Client: A phenylalanine sits among the charged and polar side chains of the site on my target, an HTH hxlR-type domain-containing protein.

The target sequence is MPRRTESSKPKSGGPASRRSPCPVACALDLFGDRWTLLVIRDLFLGKTRFKDFCAAPEGIPTNLLSDRLERLSEGGLISRVPLEGGKRFGYELTKKGEALKPVLLAMMEWGLRWEEGTRADLWNRN

My starting minibinder, of 65 residues, is QEDPNNATDDEKSDIHDFLQQKFIEAKAAGDKKEARKARRLFNAFLKAYTAGDSAEIVKIYRAAQ

The two are predicted to dock like this:
């Protein structure tokens, strides 16, 4: 006979509306646009400030950059941390955000193999 | 900040974060008047930042305080 050991009420605190439980789809909801993984790339390269992300060669528009930083924070991929005794803030990857490193490396390896003329200059720096 | 017309690149990043936070907070509070003001100032900041207009950035920051 089945037993009820837990409430059947909907879970609280989960993502409000996922289009599916597919983990690829859920990941794309966090970083599946043409800018978000580039911001994460630059975080892995040690960039921490709004000005640093603005300087990226792909030229992300400032309004999109601000939106992506907010979304990354809300998604738990980055956090704002105090710098220099708390007067200034920078962004850093969370544990969840750090887990994206193999994903970026796989994308880079695919691009180097299949997209002619690409180079890994940012990742090959000494 | 000593020079009212010159914000360093680090100060511009601080101002970005401050203005964005004001907009987020006004939106979360449901304060439509404050959210519209914060949005206008934040958008003006982004335009001034793109133009390299440090004096306009400082003016916008002061207006947001």
């Amino acid at each position: 006979m089945p037993r009820r050991t837990e409430s059947s009420k909907p879970k609280s605190g989960g993502p409000a509306s996922r289009r599916s439980p597919c983990p690829v789809a859920c990941a794309l909801d966090l970083f599946g646009d043409r800018w978000t993984l580039l911001v994460i790339r630059d975080l892995f390269l040690g960039k921490t400030r709004f000005k640093d992300f603005c300087a990226a060669p792909e030229g992300i528009p400032t309004n999109l950059l601000s939106d992506r930083l907010e979304r990354l924070s809300e998604g738990g991929l980055i956090s704002r941390v105090p710098l220099e005794g708390g007067k200034r803030f920078g962004y850093e990857l969370t544990k969840k955000g750090e887990a994206l490193k193999p994903v970026l490396l796989a994308m880079m390896e695919w691009g180097l193999r299949w997209e002619e003329g690409t180079r890994a200059d940012l990742w090959n720096r000494n | 900040q000593e020079d009212p017309n010159n914000a360093t690149d680090d100060e511009k990043s601080d101002i970005h974060d401050f203005l964005q936070q004001k907009f987020i907070e006004a939106k979360a509070a449901g304060d439509k008047k404050e959210a519209r003001k914060a949005r206008r100032l934040f958008n003006a900041f982004l335009k001034a930042y793109t133009a390299g207009d440090s004096a306009e950035i400082v003016k916008i920051y002061r207006a947001a305080q």

Consultant: That is target F50, which binder H16 meets from helix 1 and binder Y49 from helix 2. All structures here, and the binding outcomes drawn from them, are computed rather than measured. Each mutant is compared with the working design, the best binder so far.

Client: How does binding shift, if at all, with H16L?

Consultant: It is predicted to shift sharply downward. Binder H16 rests against target F50 and hydrogen-bonds to target S66. Leucine cannot form that bond, which may be why the mutant has no reliable bound arrangement.

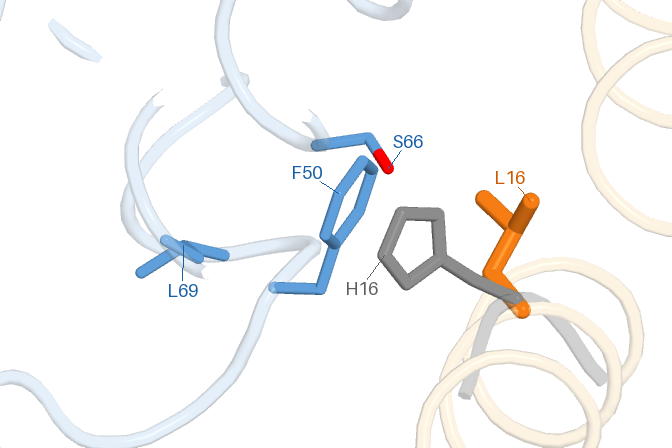
H16L beside target F50, S66 and L69, with the old side chain gray, the new one orange and target residues blue. Throughout, dashed lines are the polar contacts of just the one model drawn; the text goes by what most predictions agree on, which may be fewer bonds.

Client: Does D10W bind less or more avidly than the working design?

Consultant: About equally avidly, by prediction, so it is not kept. Binder D10 forms salt bridges with target R49 and K51 and leans on target R88, whereas tryptophan only grazes that lysine. Binder S13 and D14 lose contacts too, but new ones may compensate: binder I24, R39 and L46 reach target R80, E70 and F50, respectively.

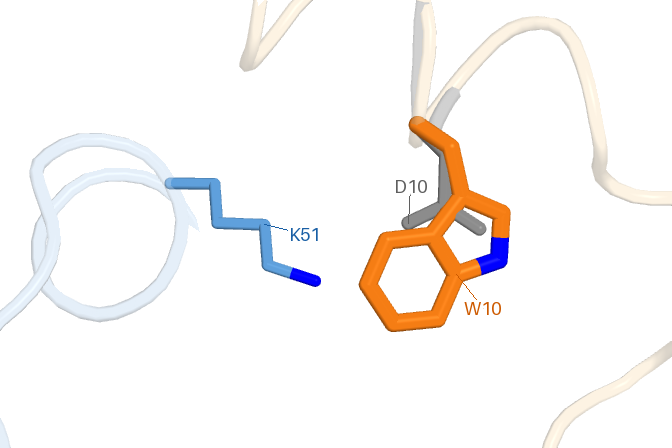
D10W near target K51, with the old binder laid onto the new pose.

Client: Does S13M/Y49V leave affinity intact?

Consultant: No, predicted affinity drops steeply. Binder S13 hydrogen-bonds to the backbone of target K51, while binder Y49 covers target F50, C54 and T62. The mutant cannot be placed with confidence. Methionine lacks the hydroxyl and valine lacks the ring's reach, so either could be responsible.

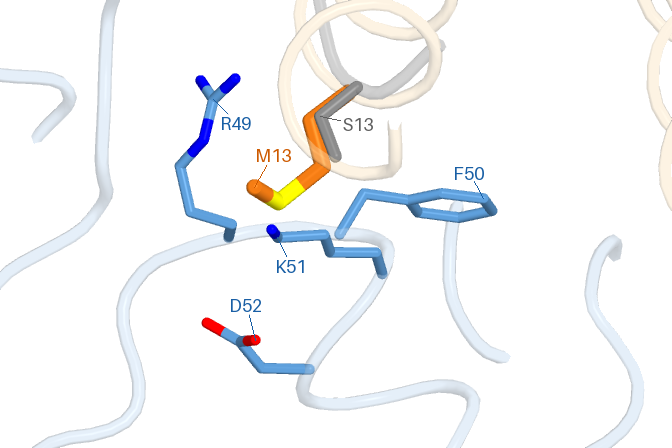
S13M near target R49, F50, K51 and D52, laid onto the earlier design's pose.

Client: What happens to binding with H16I?

Consultant: It likely goes far down, with no dependable pose. Like leucine, isoleucine offers greasy surface for target F50 but no hydrogen bond for target S66. Together, the two mutants suggest that this spot needs histidine's flat, polar ring.

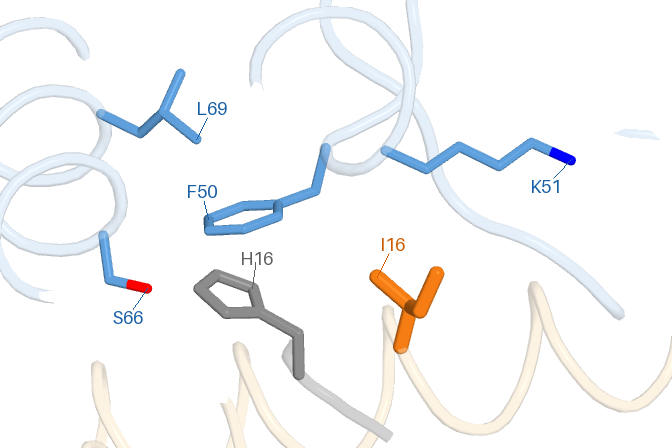
H16I among target F50, K51, S66 and L69.

Client: How does D10P/E11D affect recognition of the target?

Consultant: Recognition is predicted to suffer, and the binder's placement becomes uncertain. Proline removes the charge that binder D10 offers target R49 and K51, and may disturb helix 1. Binder E11 only brushes target R88, though its share of the loss cannot be separated.

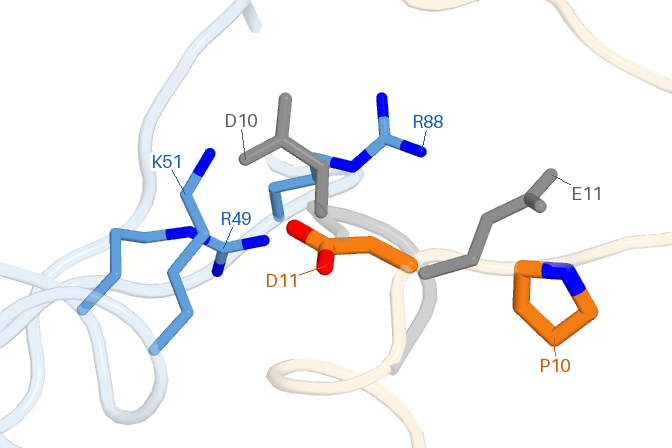
D10P/E11D near target R49, K51 and R88, laid onto the earlier design's pose.

Client: Does binding shift with D10G?

Consultant: It shifts downward in the prediction, leaving no convincing pose. Glycine cannot bridge to target R49 and K51. Neither can the tolerated tryptophan, so the difference may lie in glycine's flexibility or a lack of compensating contacts.

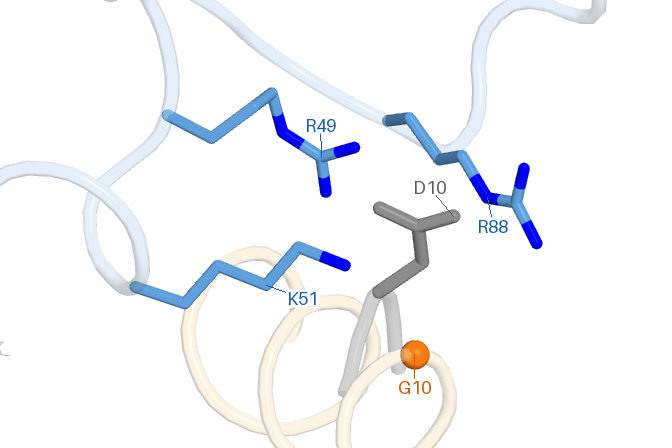
D10G beside target R49, K51 and R88.

Client: Is L46Y a less or more avid binder?

Consultant: Less avid, as modelled. Binder L46 lies against target T62 and N63, while the tyrosine mutant has no clear docking position. The larger ring plausibly fits that space poorly.

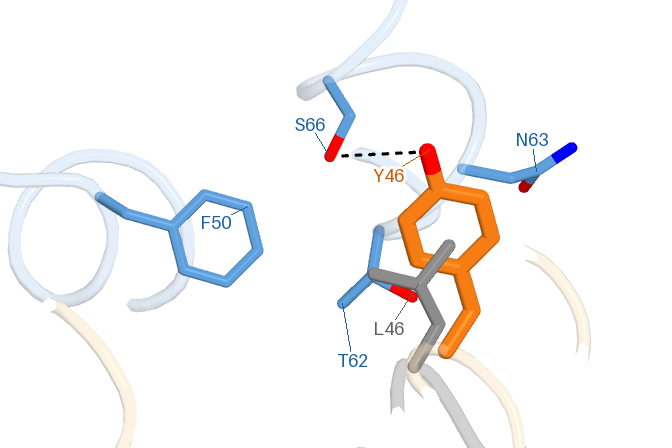
L46Y near target F50, T62, N63 and S66.

Client: Is affinity preserved with Q21I?

Consultant: Yes, predicted affinity is essentially intact. Binder Q21 hydrogen-bonds to target R80, and isoleucine nestles against that arginine instead. The trade appears even, and the working design keeps glutamine.

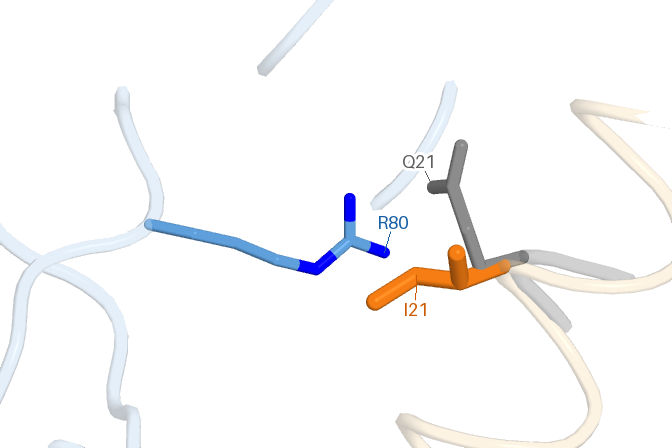
Q21I beside target R80.

Client: What becomes of binding with Y49E?

Consultant: It likely goes down. The ring of binder Y49 spreads over target F50, C54 and T62, and with glutamate no trustworthy complex emerges. A charged group probably suits this largely nonpolar patch badly.

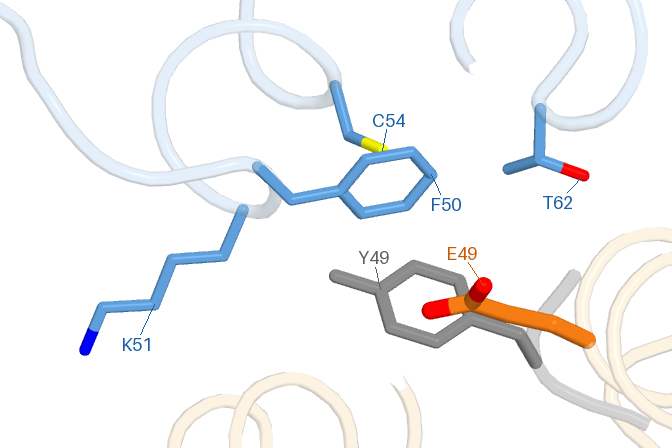
Y49E among target F50, K51, C54 and T62.

Client: What does D17F/Q20L do to recognition?

Consultant: Predicted recognition improves greatly, and this becomes the working design. Binder D17 hardly reaches target R80, F89 and Y91, but phenylalanine settles against them all. At binder position 20, a hydrogen bond to the backbone of target S66 gives way to packing against target L69 and E70. Binder F23 also meets target E70, and binder K27 forms a salt bridge with target E74. Burying more nonpolar surface probably helps, though neither mutation can be credited alone.

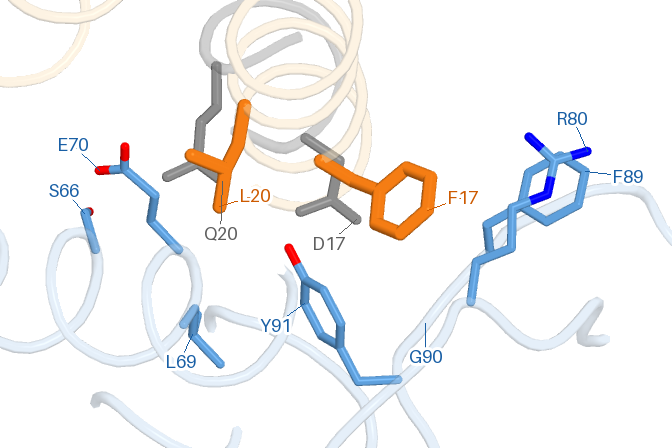
D17F/Q20L with target S66, L69, E70, R80, F89 and Y91.

Client: From there, how does binding shift with D14P/L20D?

Consultant: It is expected to shift far downward, with no credible pose. Binder D14 pairs with target R49 and R88; proline removes that charge and may kink the helix. Aspartate replaces binder L20 with an acid facing target L69 and the likewise acidic E70. Either change could account for the loss.

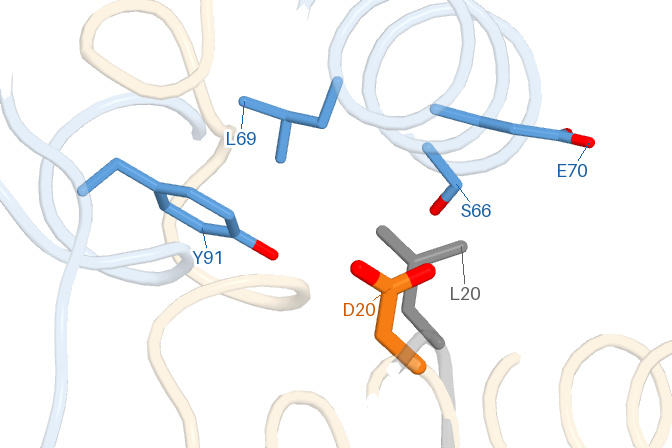
L20D near target S66, L69, E70 and Y91, laid onto the earlier design's pose.

Client: Does F23L bind less or more avidly?

Consultant: Far more avidly, by prediction, so it joins the working design. Binder F23 presses on target E70, which leucine merely skims. Meanwhile, binder R39 gains a salt bridge to that glutamate, and binder I24 meets target E74. The smaller side chain may make room for its neighbours to engage.

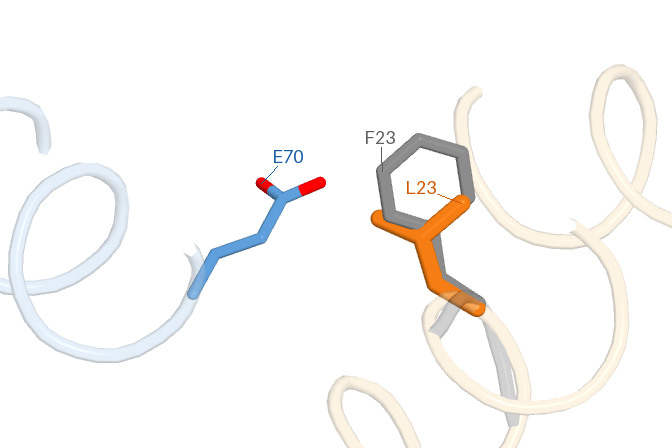
F23L beside target E70.

Client: Does K27M/R39M leave affinity intact?

Consultant: No, computed affinity drops heavily, and the bound position is unresolved. Binder K27 forms salt bridges with target E70 and E74, and binder R39 with target E70. Methionine is long but neutral, so lost charge pairing is the likely cause, though the two contributions cannot be told apart.

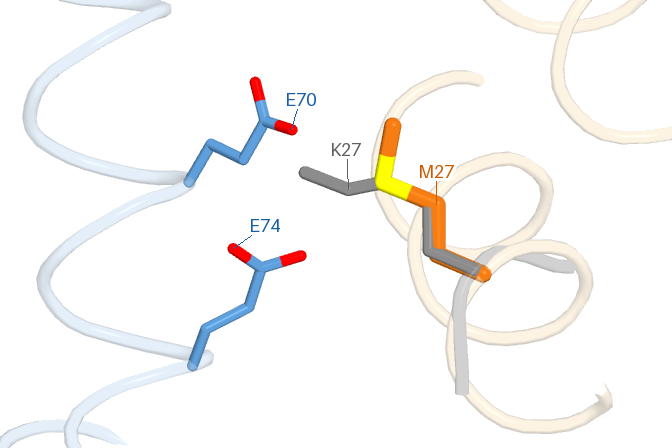
K27M near target E70 and E74, laid onto the earlier design's pose.

Client: What happens with R39H?

Consultant: Binding likely goes down a long way. Binder R39 bridges to target E70, whereas the shorter, mostly neutral histidine holds no lasting contact. Binder I24 also leaves target E74, and binder T50 loses its hydrogen bond to target T62. The arginine may therefore help seat both helices.

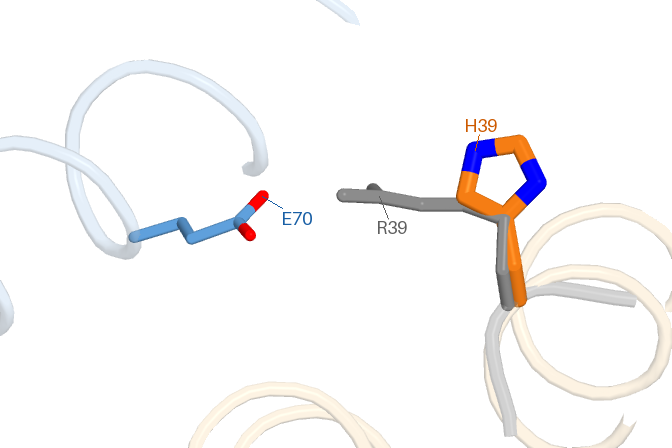
R39H beside target E70.

Client: How does recognition respond to F42L?

Consultant: It is predicted to improve, and the mutation is carried forward. Binder F42 rests on target S66, which leucine scarcely contacts. However, binder L46 gains packing against target F50 and T62, as does binder Y49 against target C54. Less bulk may let helix 2 settle more snugly.

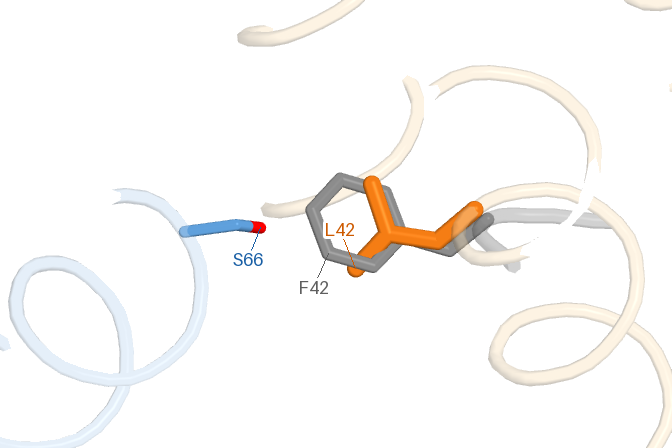
F42L beside target S66.

Client: Which way, if any, does binding shift with L23D?

Consultant: Downward, in the prediction, so leucine stays. Binder L23 only skims target E70, and aspartate puts a negative charge close to that glutamate. Repulsion probably outweighs a new contact between binder L46 and target N63.

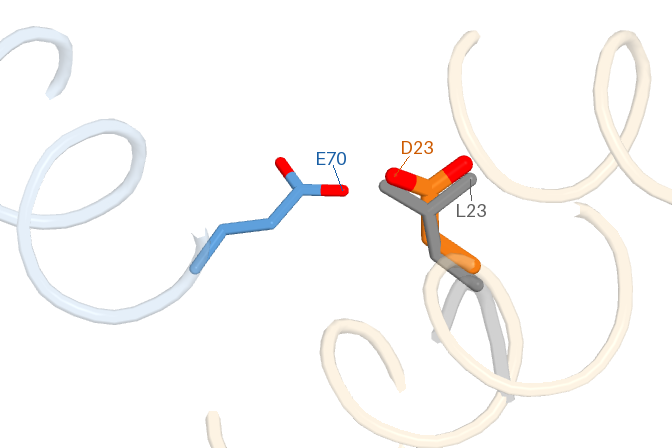
L23D beside target E70.

Client: Which design ranks highest overall?

Consultant: The one carrying D17F/Q20L/F23L/F42L. It is predicted to bind far better than the start, with a confidently modelled interface.

Its sequence is QEDPNNATDDEKSDIHFFLLQKLIEAKAAGDKKEARKARRLLNAFLKAYTAGDSAEIVKIYRAAQ

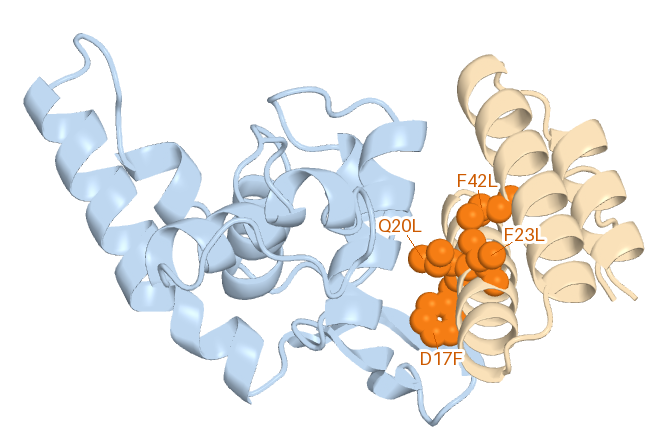
The whole final complex, with the target pale blue, the binder pale orange and side chains that differ from the start as orange spheres.

Client: What does this target want from a binder?

Consultant: The predictions favor close packing flanked by complementary charges. Around target F50, they favor binder H16, which also hydrogen-bonds to target S66, along with leucine at binder position 46 and tyrosine at 49. Binder F17 and L20, judged only as a pair, extend the nonpolar contact to target F89, Y91 and L69.

On one flank, binder D10 and D14 face the basic patch of target R49, K51 and R88, although tryptophan can stand in for D10. On the other, target E70 and E74 favor long, positive partners in binder R39 and K27, with the clearer evidence for the arginine. At binder positions 23 and 42, leucine is preferred to phenylalanine, apparently because neighbouring residues then fit better.

Within the binder, the predictions argue against leucine or isoleucine at 16, tyrosine at 46, acids at 23 or 49, histidine at 39 and glycine at 10. Prolines in helix 1 and aspartate at 20 also look risky, though that evidence comes only from double mutants.